# Side-chain swaps in a minibinder against Aeromonas lysozyme

Target, a lysozyme from Aeromonas: MSLTENIKSGEGTKEYQRHIGTFDNGMFLRYKDSLGYWTIGYGHLIKPNESYTRITEDKAEEFLMMDIEQAKRGAIAIHGPMFHKVSPRIQNLLIEMVFQLGEDTARTFRRFNAALAEGDYDQAARELVSSRWYKQTPNRVKGHIDTLINQR

Starting binder, 79 residues: MQPSIEELKALSRELRERLAIAIATGRSIRSRGREMPPRHVRKAADFLEGLIEAVAAGESDEDRDDIADDLRNFIRALR

Here is the predicted structure of the unmutated complex.
């Protein structure tokens, strides 16, 4: 499963959004998230200086790519040179973590981050199993746990 | 001197109060010179609150000093 496919699955696929009414007639429609902020496409937060009410599929993909790049920069900020030394599957895990949780929350996973820095993927997986992230979104985190276990 | 569970809960309440004000006033949220999406800050607050409860219940061995530092960093970002 590609990085973008995993993120779309987590943020709401086009098919899911068609079902709940936020994708209609070829366009993504804005909606309010649980905090009252306008959101559009694949989890894109509409900025105060933007006025999007609906966007094309191409624009939603553009926002997704920009937001993924922002998450990648956050993952690099957390992990430093180690980010470039791990496999693409681990890189994608770190990017998805920042995309979902935000850079500052991902930084608080001190034991997980330390285990990764030492190349101890089994310990990193154990840290995710015991995390509140896993308890809150087990299906999303299970895939990451499987990725870590399979890096032996 | 490790913070008590009561002290961690007080920091968590302060973070919640400041976040609510920032959201209500539409204020930009910044940390480490970077603008932060408000929903990510809300997720961080929920995550830390749950961690405090897990430590209080003996279900987590997370360092209470680290939890307090994270809470204080978020509170500072909302000033």
């Amino acid at each position: 499963m590609s990085l973008t496919e995993n993120i779309k699955s987590g943020e709401g696929t086009k098919e899911y959004q068609r079902h709940i009414g936020t994708f209609d007639n070829g366009m993504f429609l804005r909606y309010k998230d649980s905090l009252g902020y306008w959101t559009i496409g694949y989890g894109h937060l509409i900025k105060p200086n933007e006025s999007y009410t609906r966007i094309t599929e191409d624009k939603a993909e553009e926002f997704l790519m920009m937001d993924i790049e922002q998450a990648k920069r956050g993952a690099i900020a957390i992990h430093g040179p180690m980010f470039h030394k791990v496999s693409p599957r681990i890189q994608n895990l770190l990017i998805e973590m920042v995309f979902q949780l935000g850079e500052d929350t991902a930084r608080t996973f001190r034991r997980f981050n330390a285990a990764l820095a030492e190349g101890d993927y089994d310990q990193a997986a154990r840290e995710l199993v015991s995390s509140r992230w896993y308890k809150q979104t087990p299906n999303r985190v299970k895939g990451h746990i499987d990725t870590l276990i399979n890096q032996r | 001197m490790q913070p008590s569970i009561e002290e961690l809960k007080a920091l968590s309440r302060e973070l919640r109060e400041r976040l609510a004000i920032a959201i209500a006033t539409g204020r930009s949220i910044r940390s480490r010179g970077r603008e932060m999406p408000p929903r990510h800050v809300r997720k961080a607050a929920d995550f830390l609150e749950g961690l405090i409860e897990a430590v209080a219940a003996g279900e987590s061995d997370e360092d209470r000093d680290d939890i307090a530092d994270d809470l204080r960093n978020f509170i500072r970002a909302l000033r």

The binder's second helix lay against the target segment from Phe99 to Thr105, and its first helix met target Leu35 and Tyr37. Acidic residues in and just before its third helix paired with target Arg110 and Arg111. All structures and effects described here are model predictions, untested by experiment. Each variant was made from the working design, the best binder up to that point.

## 1. Positions 44, 50 and 66

Leucine in place of Ala44, glutamine in place of Gly50 and glutamate in place of Asp66 left predicted binding about the same. On the second helix, Leu44 packed against target Asp104 and Thr105, and Gln50 hydrogen-bonded to target Gln136. Glu66 touched target Arg110 without the former salt bridge, so gains and losses may have cancelled. The swaps were not kept.

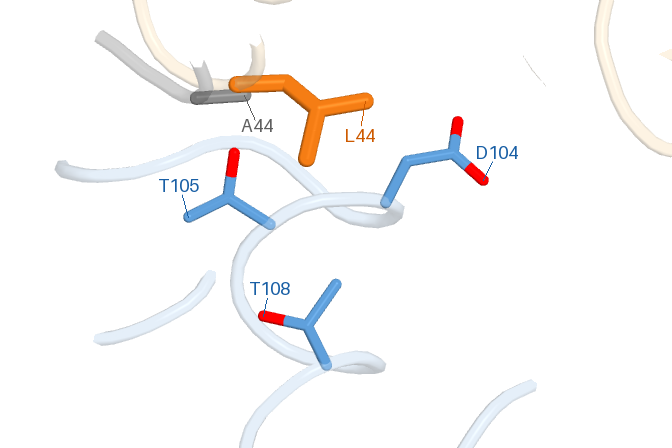
Leucine (orange) in place of Ala44 (gray), with target Asp104, Thr105 and Thr108 (blue). The close-ups each come from a single predicted structure, whose polar contacts are dashed; some don't hold up in repeat predictions, and the text doesn't count them.

## 2. Positions 23, 37 and 62

With leucine in place of Ile23, tyrosine in place of Pro37 and leucine in place of Glu62, the variant was a poorer predicted binder. Ile23 had rested on target Leu35 and Tyr37, Pro37 had grazed target Leu45, and Glu62 had paired with target Arg111. The variant could not be placed reliably, and no single swap could be blamed.

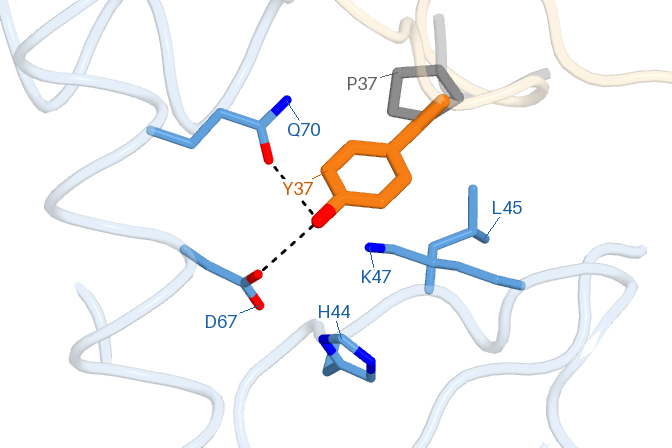
Tyrosine in place of Pro37, with target His44, Leu45 and Lys47.

## 3. Position 32

Glutamine in place of Arg32 underperformed in silico. This loop arginine had formed a salt bridge with target Asp104 while lying against the like-charged target Arg107. A neutral amide would remove both attraction and repulsion. The attraction may have mattered more, but the variant gave no dependable structure to confirm this.

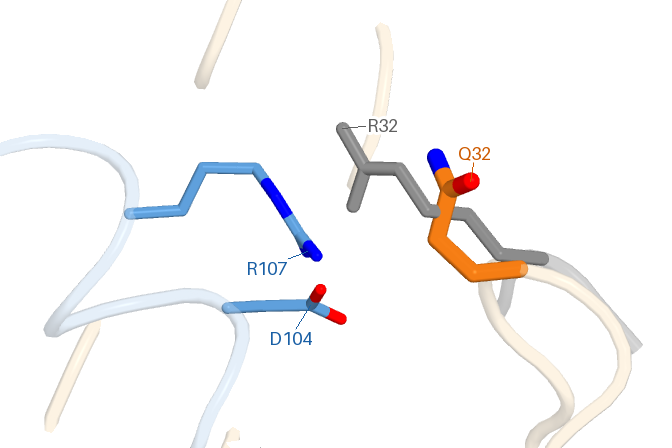
Glutamine in place of Arg32, overlaid on the earlier pose, with target Asp104 and Arg107.

## 4. Positions 36, 62 and 74

A variant carrying serine in place of Met36, lysine in place of Glu62 and tyrosine in place of Phe74 was predicted to bind worse. Met36 and Phe74 had both leaned on target Asp104. Reversing the charge beside target Arg111 was a plausible liability, although the new pose was uncertain and the swaps were not separated.

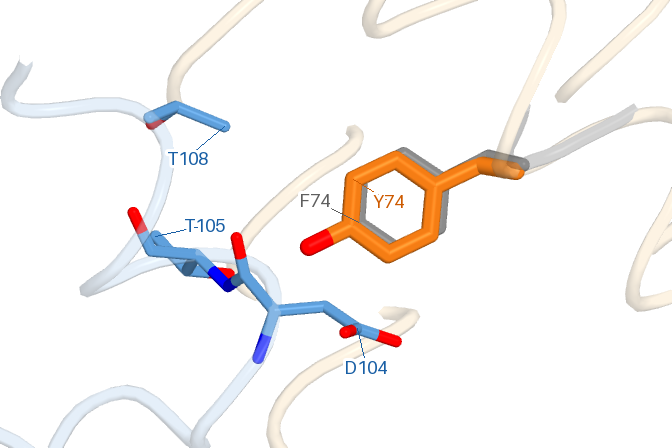
Tyrosine in place of Phe74, overlaid on the earlier pose, with target Asp104, Thr105 and Thr108.

## 5. Positions 39, 50 and 61

Glutamate in place of Arg39, alanine in place of Gly50 and tryptophan in place of Asp61 gave a comparable predicted binder. Arg39 had hydrogen-bonded to the backbone of target Gly43, whereas Glu39 lay against target Leu45, Lys47 and Pro48 in a shifted pose. Ala50 only brushed the target, and Trp61 gave up the salt bridge to target Arg111. New contacts from binder Lys43 and Asp46 to target Tyr37 may have compensated. The starting sequence remained the working design.

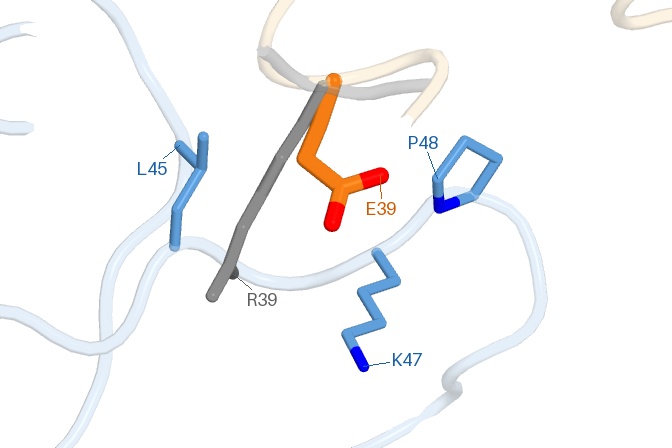
Glutamate in place of Arg39, the old binder overlaid on the new pose, with target Leu45, Lys47 and Pro48.

## 6. Position 66

Phenylalanine in place of Asp66 produced a far better predicted binder, which became the working design. This third-helix position lost its salt bridge to target Arg110 but still packed against it. An aromatic ring can cover arginine's aliphatic stem or flat guanidinium group, which may have been worth more than an exposed ion pair. Distant contacts also adjusted, with binder Glu35 and Pro37 settling against target Lys47 and Leu45, respectively.

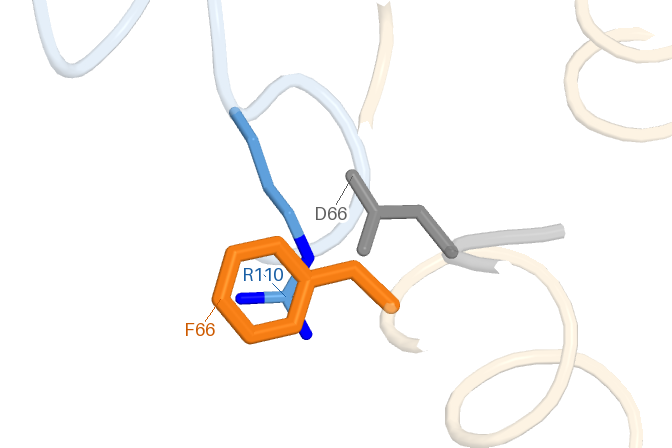
Phenylalanine in place of Asp66, with target Arg110.

## 7. Position 39

With methionine in place of Arg39, the design was predicted to bind far worse. In the working design, the arginine formed a salt bridge with target Asp33 and a hydrogen bond to the backbone of target Gly43. Methionine made neither, resting on target Leu45 and Pro48 as the binder moved. Both replacements of Arg39 came with a shift, suggesting that it set the pose, although variant 5 absorbed the change in a different background.

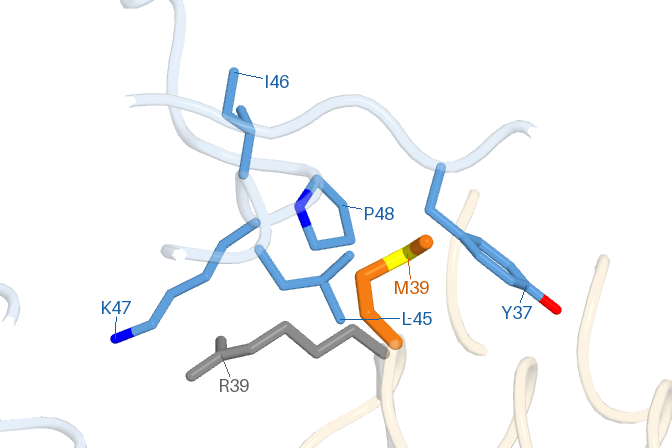
Methionine in place of Arg39, the old binder overlaid on the new pose, with target Tyr37, Leu45 and Pro48.

## 8. Positions 27, 37 and 49

Together, lysine in place of Arg27, glutamate in place of Pro37 and lysine in place of Glu49 underperformed the working design in silico. Glu37 stayed against target Leu45, but neither lysine held a lasting contact. Losing the backbone hydrogen bond between Arg27 and target Tyr37 may have contributed, as may putting a positive charge at position 49, near target Arg132.

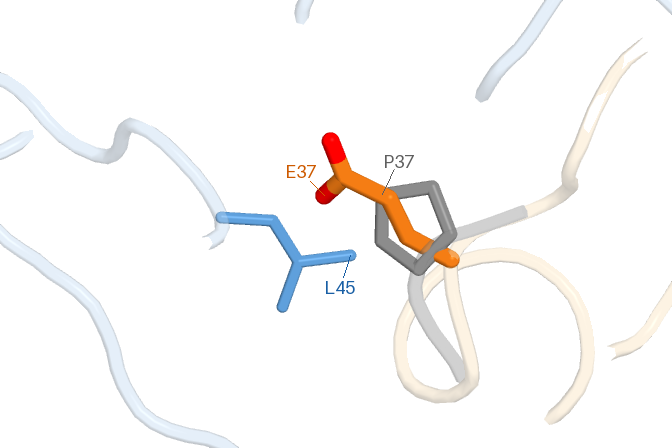
Glutamate in place of Pro37, with target Leu45.

## 9. Position 47

Lysine in place of Phe47 made a far poorer predicted binder. The ring, on the second helix, had nestled against target Thr108, Phe109 and Ser131, and no reliable pose emerged without it. A flexible cation probably suited this patch badly, flanked as it was by target Arg110 and Arg132.

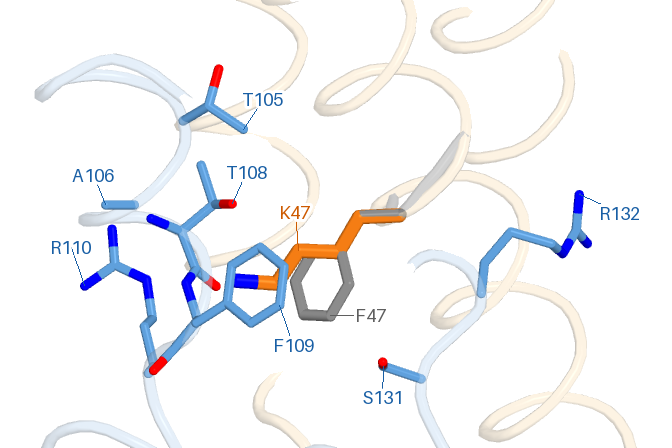
Lysine in place of Phe47, overlaid on the earlier pose, with target Thr108, Phe109, Ser131 and Arg132.

## 10. Positions 27, 43 and 62

The variant with histidine in place of Arg27, histidine in place of Lys43 and lysine in place of Glu62 was predicted to bind far worse. Its placement was uncertain. The long chain of Lys43 had lain against target Leu101 and Trp133, a fit that histidine might not reproduce. The other swaps could equally have disturbed contacts with target Tyr37 and Arg111.

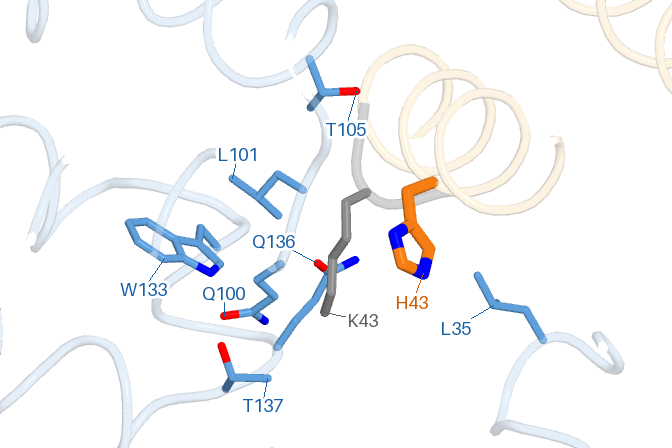
Histidine in place of Lys43, with target Gln100, Leu101 and Trp133.

## 11. Position 62

Tyrosine in place of Glu62 underperformed by a wide margin in silico. The loop glutamate had lain against target Arg111, and the variant found no trustworthy pose. This isolated swap suggested that an acid was preferred beside that arginine, or that a bulky ring did not fit.

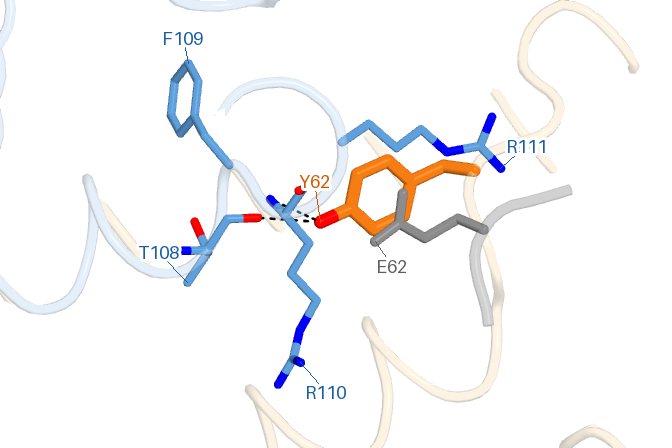
Tyrosine in place of Glu62, with target Arg110 and Arg111.

## 12. Positions 31, 42 and 66

Threonine in place of Ser31, asparagine in place of Arg42 and asparagine in place of Phe66 yielded a far poorer predicted binder. Thr31 lost serine's hydrogen bond to target Asp104. Asn42 and Asn66 still touched target Leu35 and Arg110, respectively, but these short polar side chains probably offered less packing surface.

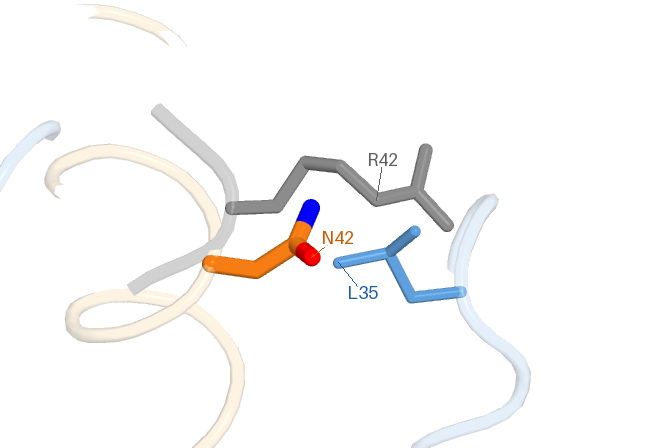
Asparagine in place of Arg42, with target Leu35.

## 13. Position 31

With only threonine in place of Ser31, the design was predicted to bind far worse. No dependable pose was found, and this swap could have sufficed for the decline in variant 12. Serine's hydrogen bond to target Asp104 had disappeared in variant 5 at no net cost, so the trouble may instead have been threonine's branched shape within the loop.

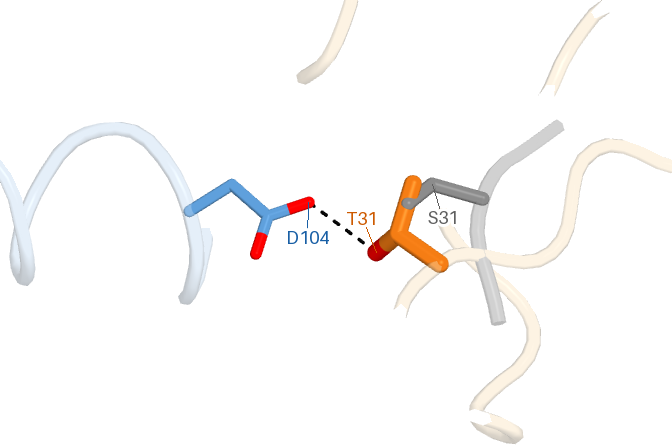
Threonine in place of Ser31, with target Asp104.

## 14. Position 53

Methionine in place of Glu53 greatly underperformed in silico. The glutamate had reached from the second helix to form a salt bridge with target Arg132. Methionine has similar reach but no charge, making the lost pairing a likely cause, although the variant's own contacts could not be established.

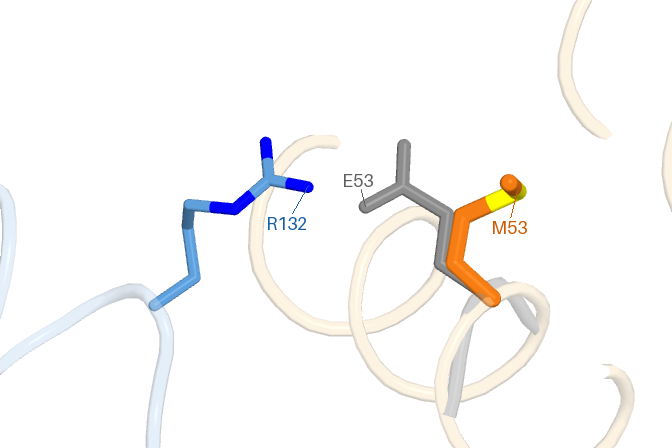
Methionine in place of Glu53, overlaid on the earlier pose, with target Arg132.

## 15. Positions 34, 42 and 62

Combining leucine in place of Arg34, tryptophan in place of Arg42 and alanine in place of Glu62 gave a far poorer predicted binder. Leucine could not reproduce the salt bridge from Arg34 to target Glu103, tryptophan added bulk where Arg42 had met target Leu35, and alanine removed the acid beside target Arg111. With no reliable pose, all three remained possible causes.

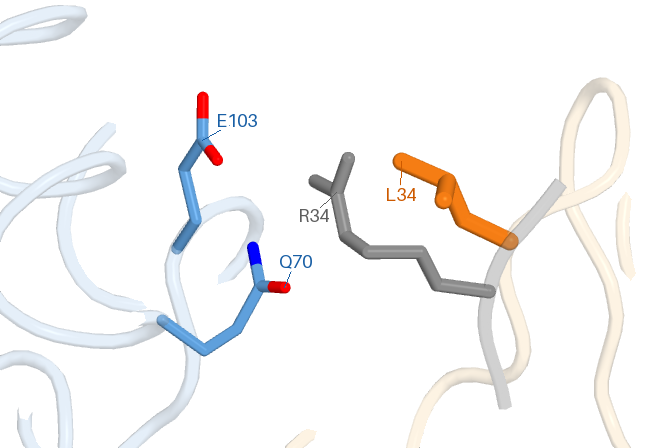
Leucine in place of Arg34, overlaid on the earlier pose, with target Gln70 and Glu103.

## 16. Positions 35, 37 and 47

A variant with leucine in place of Glu35, leucine in place of Pro37 and histidine in place of Phe47 was predicted to bind better and became the working design. Both loop leucines made hydrophobic contact with target Leu45. His47 kept a ring against target Thr108 and Phe109 and added a hydrogen bond to the backbone of that threonine. Binder Arg34 and Glu49 gained salt bridges to target Asp104 and Arg132, respectively, while binder Ser31 lost its hydrogen bond. The gain could not be assigned to any one swap.

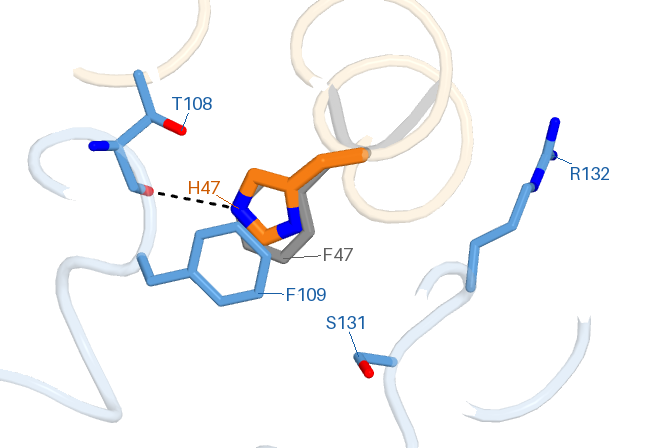
Histidine in place of Phe47, with target Thr108, Phe109, Ser131 and Arg132.

## 17. Position 16

Glutamate in place of Arg16 left predicted binding essentially unchanged and was not kept. The swap removed a first-helix positive charge close to target Arg132, but Glu16 found no steady partner. Any relief may have been offset elsewhere, since binder Arg39 lost its salt bridge to target Asp33 and binder Arg42 its packing against target Leu35.

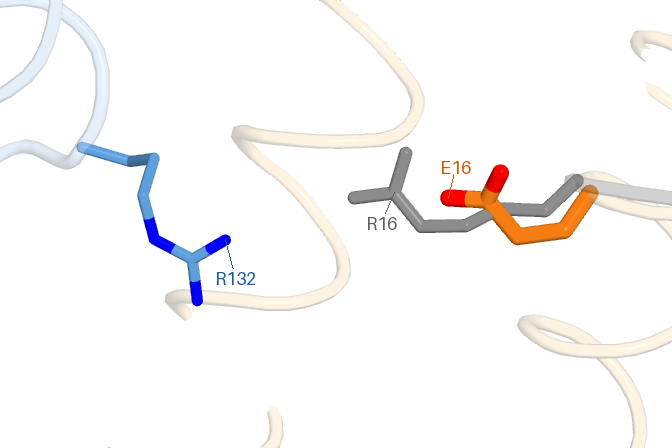
Glutamate in place of Arg16, with target Arg132.

## Final design and target preferences

The best design was variant 16, a far better predicted binder than the start, with a confidently modelled interface. It carried leucine in place of both Glu35 and Pro37, histidine in place of Phe47 and phenylalanine in place of Asp66.

Final binder: MQPSIEELKALSRELRERLAIAIATGRSIRSRGRLMLPRHVRKAADHLEGLIEAVAAGESDEDRDFIADDLRNFIRALR

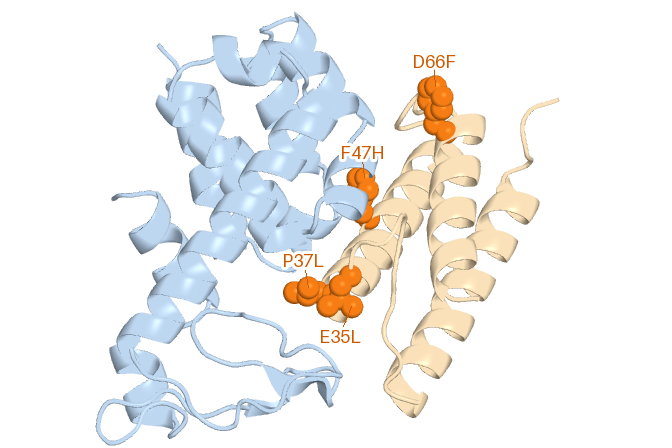
The final complex, with the target pale blue, the binder pale orange and side chains that differ from the start as orange spheres.

The predictions favored an interface built around the binder's second helix. There, Arg39 paired with target Glu11 and Asp33, His40 (never varied) hydrogen-bonded to the target backbone from Phe99 to Gly102, and Lys43 lay against target Leu101 and Trp133. Binder position 47 suited a ring, either phenylalanine or histidine. Leucines at binder positions 35 and 37, facing target Leu45, were favored as a set with that histidine.

The target's arginines differed in their preferred partners. Arg110 favored phenylalanine at binder position 66, with binder Asp70 still supplying a salt bridge, whereas target Arg111 and Arg132 favored glutamates at binder positions 62 and 53. The predictions argued against replacing those glutamates, and against threonine at binder position 31, glutamine at 32, methionine at 39 and lysine at 47.